User: The target is the DUF2283 domain-containing protein from Faecalibaculum rodentium.

Target sequence: MLSIKNPKIDYDSTYDVLYVRLNDSTNVYGDEEPDNLVFFRDLDTDEFVGITIMDYLHMLKTGDSRLSSVPANIDLSAINKSLNLRA

Starting nanobody, numbered sequentially along the chain: QVQLVESGGGLVQAGGSLRLSCAASGYIYKYWYIGWFRQAPGKEREGVAAMIIFGDKALYADSVKGRFTISRDKGKNTVYLQMDSLKPEDTATYYCAAVSINSRSSPVDQWGQGTQVTVSS

Folding the sequences together gives this model.
Amino acid sequence: MLSIKNPKIDYDSTYDVLYVRLNDSTNVYGDEEPDNLVFFRDLDTDEFVGITIMDYLHMLKTGDSRLSSVPANIDLSAINKSLNLRA
Amino acid sequence: QVQLVESGGGLVQAGGSLRLSCAASGYIYKYWYIGWFRQAPGKEREGVAAMIIFGDKALYADSVKGRFTISRDKGKNTVYLQMDSLKPEDTATYYCAAVSINSRSSPVDQWGQGTQVTVSS
Repeated sequence: MLSIKNPKIDYDSTYDVLYVRLNDSTNVYGDEEPDNLVFFRDLDTDEFVGITIMDYLHMLKTGDSRLSSVPANIDLSAINKSLNLRA
Repeated sequence: QVQLVESGGGLVQAGGSLRLSCAASGYIYKYWYIGWFRQAPGKEREGVAAMIIFGDKALYADSVKGRFTISRDKGKNTVYLQMDSLKPEDTATYYCAAVSINSRSSPVDQWGQGTQVTVSS
């Protein structure tokens, strides 16, 4: 598995949404599966370019199994520490 | 599925300004971007500006850089396109749309009726 370098991460505490993006391209499409996880991929290559996770803190606190669908190369523990988010 | 409705078009002289609005019926926070697109008669629809939702990053086509500004008001769930220094070449129907989710057949989810912008010389 290749390491992802310099992802851009943003958490919207108003709506409880975590954004992880690897680029700023608009040549993307989304795939919401499971509910509340939207995987974005390059429209031409199908390479993963980012994920939007709705109800993120709620899922973290309840141990929601959908979080296991997040690609392994996205380190949620490191993200939570950097954002000061607690389960 | 969010529904997006365009408004604010009209007739303006070259050098003038208009502000377009894109009102959303639901929250847009799950989408990668909301974009403004335009189509002139006999031409293909083209991207004009995009607001990448996380970080509110604005992207522009080269033909409009420095003249158009995309922005949003999170409280009103509305995306705007401020168009300054308008040229006759900007005459088109303008659409706002969100990135496709669960479909690869189009870069955007669905198209609305659009709003007409006409720039006279």

Model: None of these binders has been made or tested, so all structures and binding effects are computed predictions.

User: The first step combines Y27E, L59F and R104G. The binder's Tyr27 rests on target Tyr15, and Leu59 grazes Asp24 and Thr26. Arg104 lies against target Tyr29, hydrogen-bonds to the Leu43 backbone and forms a salt bridge with Asp46. What happens?

Model: Predicted binding is much weaker, and no reliable placement emerges. Glycine cannot replace arginine's side-chain interactions, but any of these edits could be responsible.

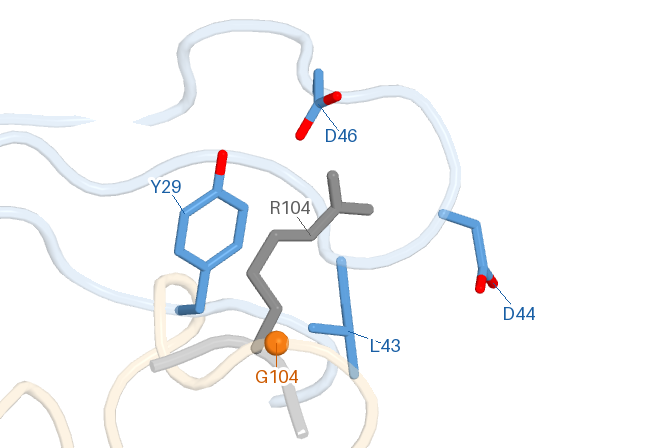
R104G overlaid on the earlier pose near target Tyr29, Leu43 and Asp46, with the old side chain gray, the new residue orange and the target's residues blue. Here and below, any dashes link polar atoms that lie close in one sampled model; the text follows the consensus of the predictions, so the two can differ.

User: What about V99T? In CDR3, the binder's Val99 touches target Val28.

Model: This gives stronger predicted binding and becomes the best design so far. Thr99 keeps Val28 and also meets Phe40. Threonine has nearly valine's shape, with a hydroxyl replacing a methyl, so it may settle more snugly here. No new hydrogen bond appears.

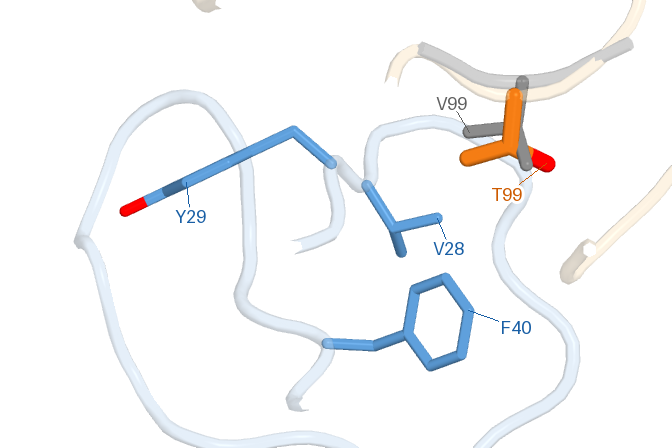
V99T beside target Val28, Tyr29 and Phe40.

User: With Thr99 carried forward, consider F54W, L59F and T99S. Phe54 in CDR2 touches target Tyr19 and Arg21, and its backbone hydrogen-bonds to Arg21. Leu59 skims Asp24 and Thr26, while Thr99 meets Val28 and Phe40.

Model: The combination is predicted to bind much more weakly, with an uncertain pose. The larger rings might crowd the interface, and serine lacks threonine's methyl, but these effects cannot be separated.

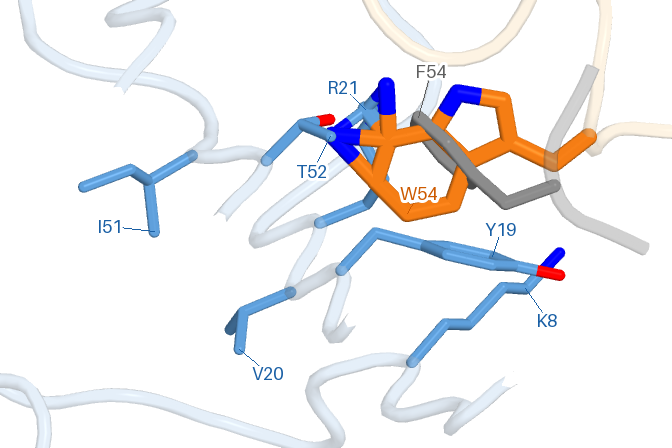
F54W near target Lys8, Tyr19 and Arg21.

User: And R104L alone, replacing the CDR3 arginine that engages target Tyr29, Leu43 and Asp46?

Model: Predicted binding becomes far weaker, leaving no dependable model of the complex. Leucine could offer Tyr29 a nonpolar surface, but it can neither pair with Asp46 nor donate a side-chain hydrogen bond to Leu43. Those polar links probably help anchor the loop.

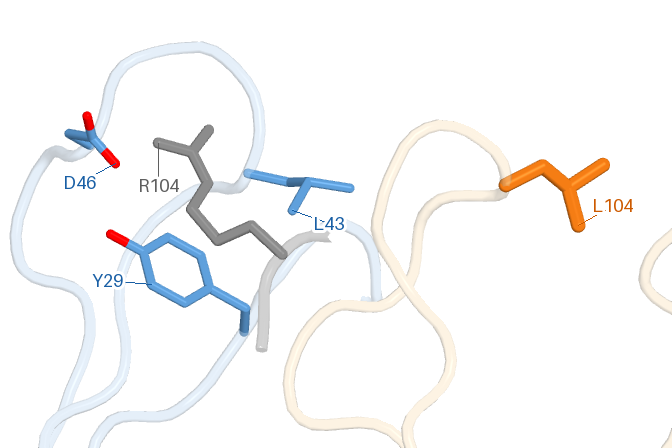
R104L overlaid on the earlier pose, with target Tyr29, Leu43 and Asp46.

User: How does S100T fare? The binder's Ser100 makes a backbone-to-backbone hydrogen bond with target Gly30.

Model: Much weaker binding is predicted, and the nanobody has no clear placement. Threonine could in principle keep that bond, so the contacts do not explain this. Its extra methyl may hinder the close approach of CDR3 to the target strand.

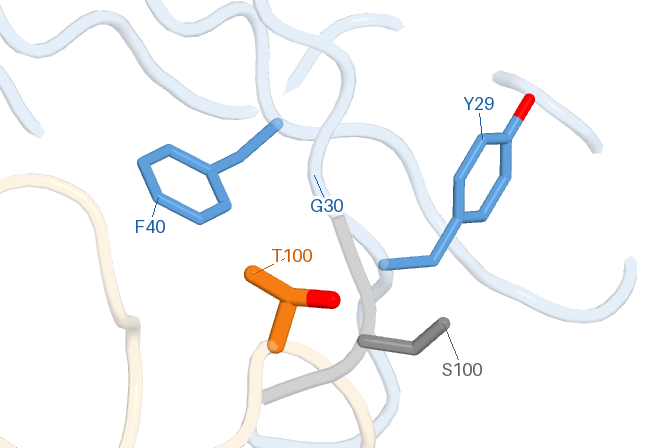
S100T near target Tyr29, Gly30 and Phe40.

User: Next come Y29I, K30S and L59S. The binder's Tyr29 touches target Tyr15, Val17 and Met54, with a backbone hydrogen bond to Tyr19. Lys30 forms a salt bridge with Glu32 and leans on Val38 and Met54. Leu59 brushes Asp24 and Thr26.

Model: Together they make predicted binding much weaker. Ile29 retains everything except Met54, Ser30 keeps only Met54, and Ser59 has no lasting contact. Losing the salt bridge and some nonpolar coverage is a plausible cause, though no edit is isolated.

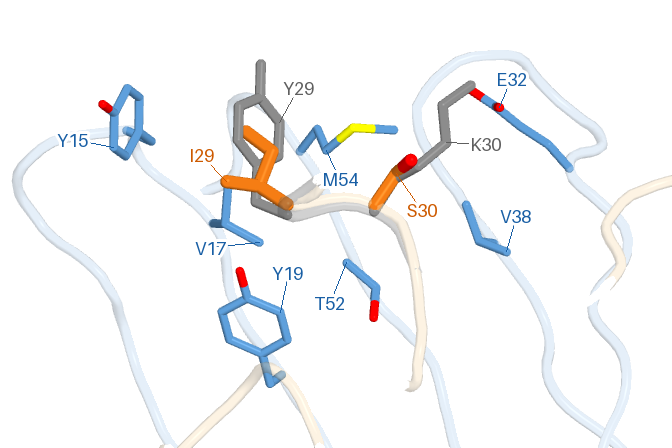
Y29I and K30S with target Tyr15, Val17, Glu32, Val38 and Met54.

User: What of K30W, T99Y and R104L? Lys30 reaches target Glu32, Val38 and Met54; Thr99 meets Val28 and Phe40; Arg104 holds Tyr29, Leu43 and Asp46.

Model: Predicted binding is far weaker, without a trustworthy pose. R104L did this by itself, so the step says little about either aromatic replacement.

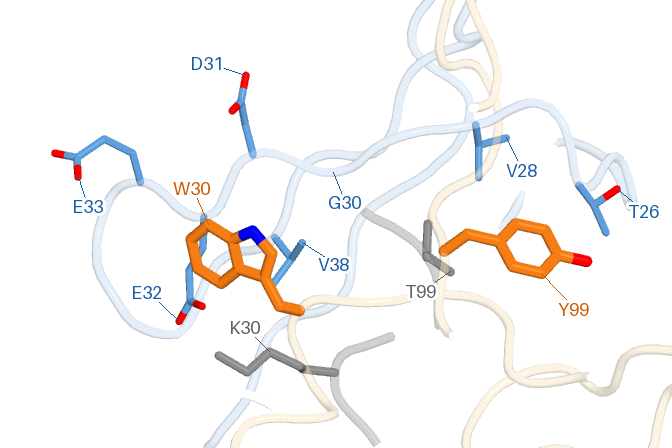
K30W and T99Y overlaid on the earlier pose, near target Val28, Glu32 and Val38.

User: Now Y33T, where the binder's CDR1 tyrosine sits against target Thr26?

Model: The prediction is for much weaker binding. Thr33 still touches Thr26, while the binder's Tyr27 loses target Tyr15. That hardly accounts for so large an effect. Perhaps the tyrosine ring also supports the shape of the binding loops.

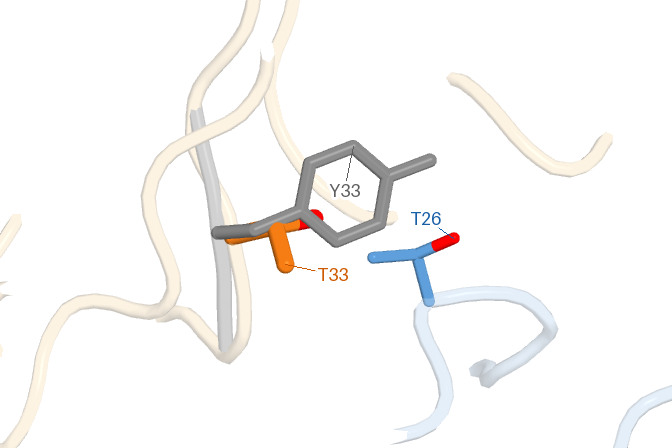
Y33T beside target Thr26.

User: What does K30G do on its own? In CDR1, Lys30 pairs with target Glu32 and lies across Val38 and Met54.

Model: It leaves predicted binding much weaker. Gly30 only skims Val38, Phe40, Thr52 and Met54, the salt bridge is gone, and the binder's Ile52 loses target Asp24. Lysine seems to serve twice here, its carbon chain covering nonpolar residues while its charged tip meets the glutamate.

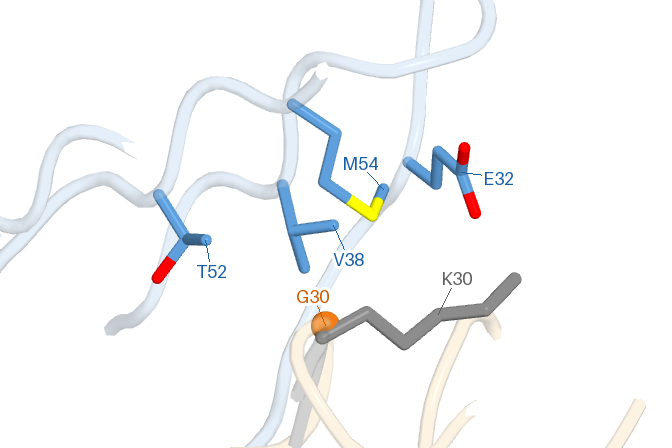
K30G with target Glu32, Val38, Thr52 and Met54.

User: Take G55P, S103R and P107A. All the old binder residues make only glancing contact: Gly55 with target Asp10, Ser103 with Tyr29 and Gly30, and Pro107 with Val28 and Leu43.

Model: Predicted binding is stronger, and all these edits join Thr99 in the best design so far. Pro55 settles against Asp10, Arg103 has no persistent contact, and Ala107 remains marginal. The binder's Phe54 gains target Tyr11 and Asp12 and stops resting on Arg21, although its backbone bond there survives. Ile52 leaves Asp24.

Proline may stiffen CDR2 in a shape that suits this strand, but the gain cannot be assigned to one edit.

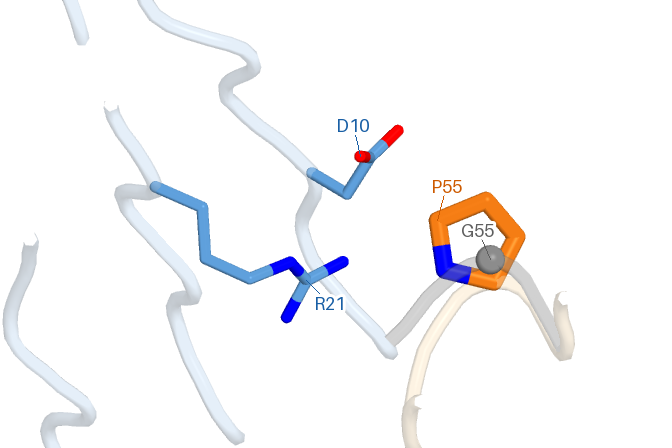
G55P near target Asp10 and Arg21.

User: From that design, how about Y27I, P55L and K57F? The binder's Tyr27 now only grazes target Tyr15, Pro55 rests on Asp10, and Lys57 lies against Asp24 in a salt bridge.

Model: Binding is predicted to be far weaker, and the pose is unresolved. Leucine removes proline's backbone restraint, and phenylalanine cannot pair with Asp24. Either might matter, as might the edit at 27.

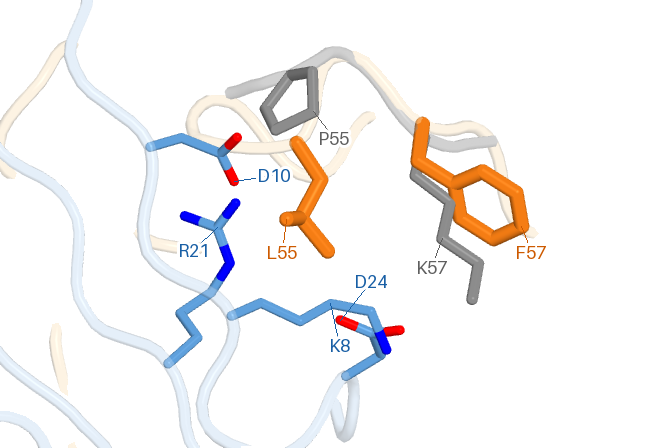
P55L and K57F overlaid on the earlier pose, with target Lys8, Asp10, Arg21 and Asp24.

User: What does R104L do in this background? Arg104 now lies against both target Tyr29 and Leu43, keeping its hydrogen bond to Leu43 and its salt bridge to Asp46.

Model: Predicted binding is again much weaker, with no credible placement. The added arginine next door at 103 apparently cannot stand in, which suggests the charge must be precisely positioned.

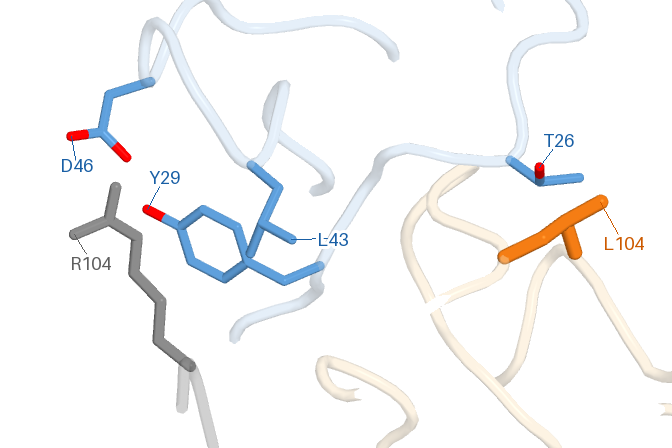
R104L overlaid on the earlier pose, near target Thr26, Tyr29, Leu43 and Asp46.

User: And R104T, putting a small polar residue where arginine meets target Tyr29, Leu43 and Asp46?

Model: Much weaker predicted binding follows. Thr104 makes no stable contact, probably because it is too short and lacks a charge. Elsewhere, the binder's Phe54 trades target Tyr11 for Lys8 and Ile9, Trp32 loses Gly50, and Ile52 loses Arg21. The whole nanobody may shift without this anchor.

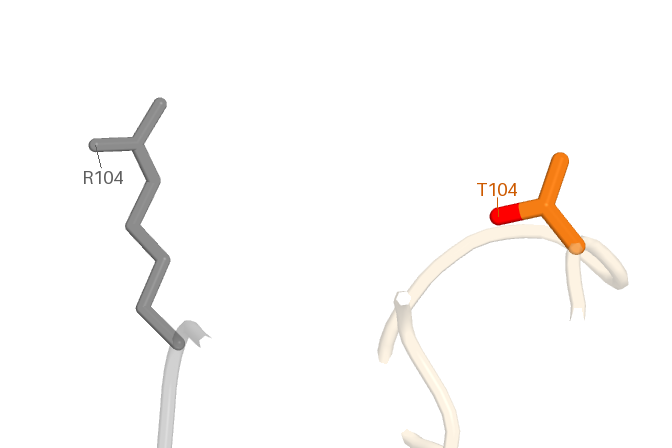
R104T with the earlier binder overlaid on the new pose, and no target residue near enough to draw.

User: Consider K57E, S100D and A107V. The binder's Lys57 pairs with target Asp24, Ser100 bonds to Gly30 through its backbone, and Ala107 brushes Val28 and Leu43.

Model: Predicted binding is weaker, so these edits are not kept. Glu57 finds a salt bridge with target Lys8 but sits near the like-charged Asp24. Asp100 preserves the Gly30 bond, and Val107 has no regular contact.

The backbone pairing rearranges: the binder's Ile101 now bonds to Glu32 and Arg103 to Gly30, while Asn102 loses its Glu32 bond. Trp32 also loses target Gly50, and Phe54 loses Tyr11. Repulsion at Asp24 may contribute, but the edits are not tested separately.

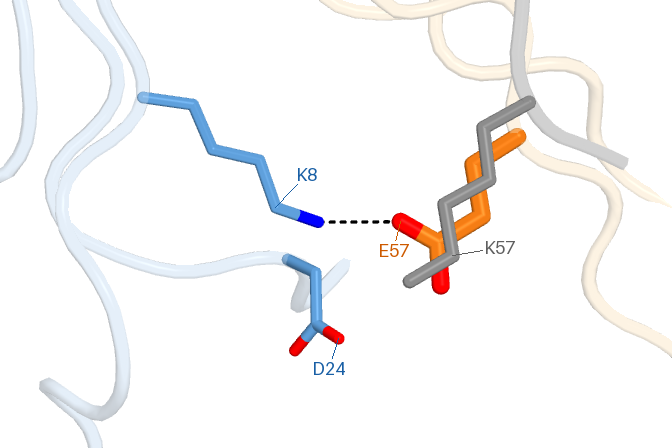
K57E with target Lys8 and Asp24.

User: What about F54W by itself? The binder's Phe54 spans target Asp10, Tyr11, Asp12 and Tyr19, with its backbone bonded to Arg21.

Model: Predicted binding turns far weaker, and the complex cannot be modelled reliably. The site probably fits a phenyl ring but not the broader indole, which may also have hurt the earlier combination containing F54W.

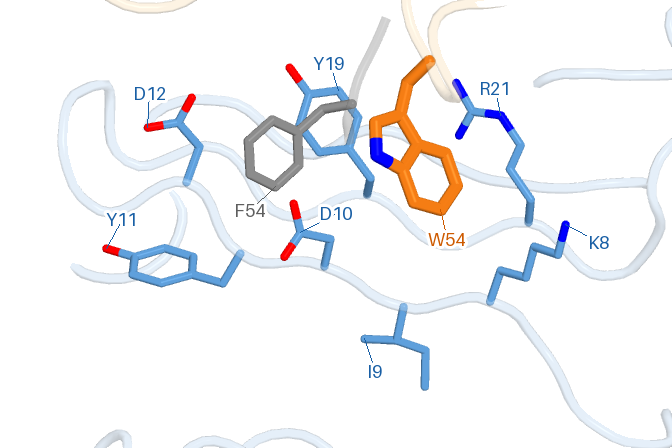
F54W near target Asp10, Tyr11, Asp12, Tyr19 and Arg21.

User: How does K30N compare, given the lysine's contacts with target Glu32, Val38 and Met54?

Model: It yields much weaker predicted binding and no settled pose. Asparagine can form hydrogen bonds, but it is short and neutral. As with glycine, the missing reach and charge are the likely problem.

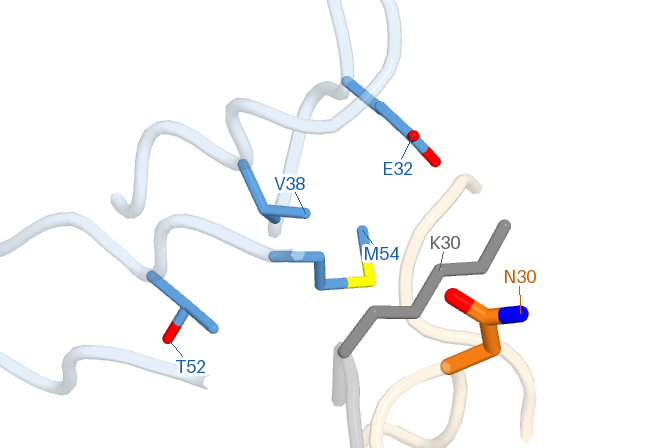
K30N with target Glu32, Val38, Thr52 and Met54.

User: And W32L? In CDR1, Trp32 nestles among target Arg21, Val28, Phe40, Val49 and Gly50, and hydrogen-bonds to the Ser25 backbone.

Model: Far weaker binding is predicted, with the placement left in doubt. Leucine is hydrophobic too, but it probably underfills this largely nonpolar pocket, and it has no ring NH to offer Ser25.

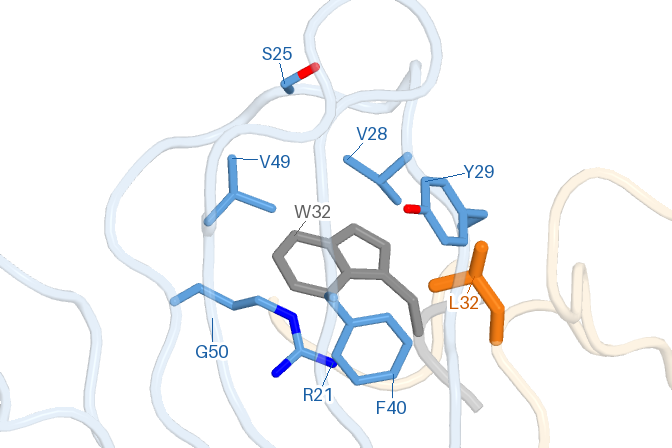
W32L among target Arg21, Ser25, Val28, Phe40, Val49 and Gly50.

User: What happens with P55K, where the binder's proline rests on target Asp10?

Model: Predicted binding is much weaker, and no convincing pose appears. Lysine might have paired with Asp10, but target Lys8 and Arg21 are nearby too. The loop may also poorly accommodate a long side chain.

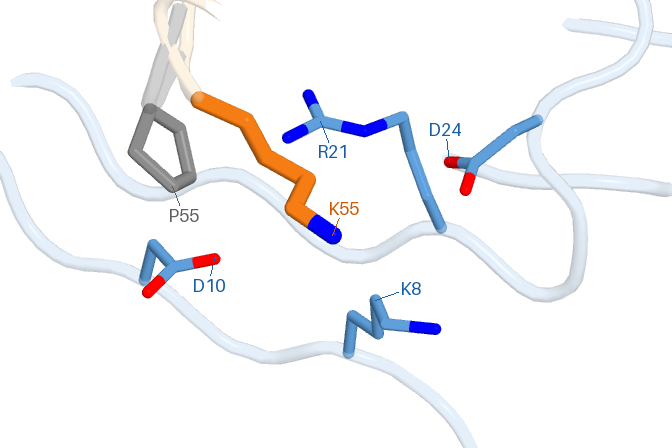
P55K overlaid on the earlier pose, with target Lys8, Asp10, Arg21 and Asp24.

User: And P55W, replacing that same proline beside target Asp10 with an aromatic residue?

Model: This also makes predicted binding far weaker and the pose uncertain. Since neutral tryptophan fares like lysine, charge alone is an unlikely explanation. Glycine and proline both allow a defined complex, suggesting limited room or a particular backbone turn.

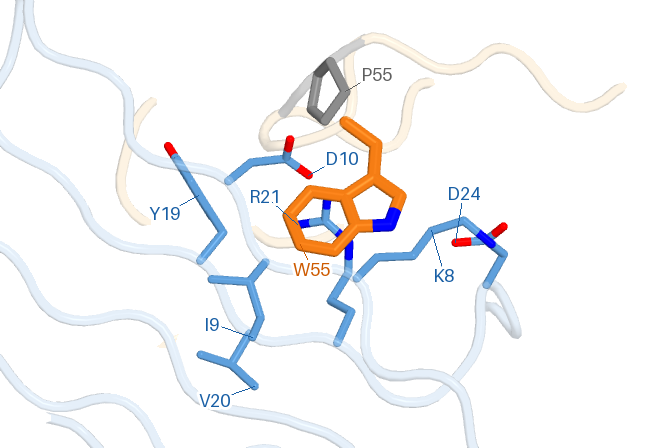
P55W overlaid on the earlier pose, near target Lys8, Asp10, Tyr19 and Arg21.

User: Which design comes out best, and what does this target want?

Model: The best carries G55P, V99T, S103R and P107A. Its predicted binding is much stronger than the starting nanobody's, and its interface is modelled with confidence.

Final sequence: QVQLVESGGGLVQAGGSLRLSCAASGYIYKYWYIGWFRQAPGKEREGVAAMIIFPDKALYADSVKGRFTISRDKGKNTVYLQMDSLKPEDTATYYCAATSINRRSSAVDQWGQGTQVTVSS

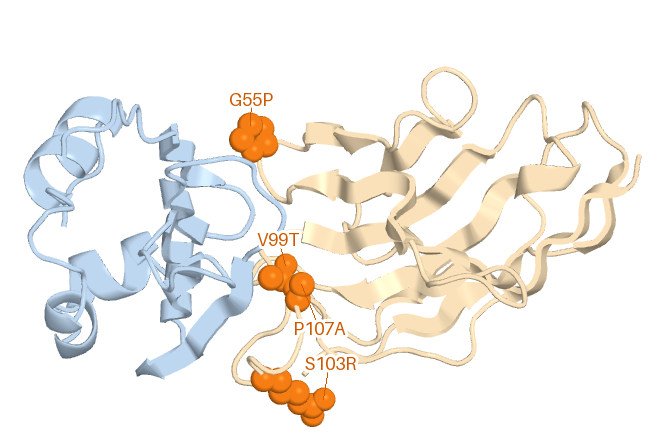
The whole final complex, with the target pale blue, the binder pale orange and the side chains that differ from the start as orange spheres.

In CDR1, the predictions favor Trp32 filling the pocket around target Val28, Phe40 and Val49, and a long, positive Lys30 crossing Val38 and Met54 to reach Glu32. They also favor keeping Tyr33 beside Thr26. The binder's Tyr29 covers target Tyr15 and Val17, though it is never edited alone.

In CDR2, they favor phenylalanine at 54, against target Asp10 through Asp12 and Tyr19, followed by a compact residue at 55, proline in the best design. Lys57 complements Asp24, although the evidence comes only from combined edits.

In CDR3, they favor threonine at 99 against target Val28 and Phe40, serine at 100 within the backbone pairing along Gly30 to Glu32, and arginine at 104 for Tyr29, Leu43 and Asp46. Arg103 and Ala107 have no demonstrated role of their own.

The predictions argue against shortening or neutralizing binder positions 30 and 104, shrinking the aromatics at 32 and 33, adding bulk at 54 or 55, and placing threonine at 100.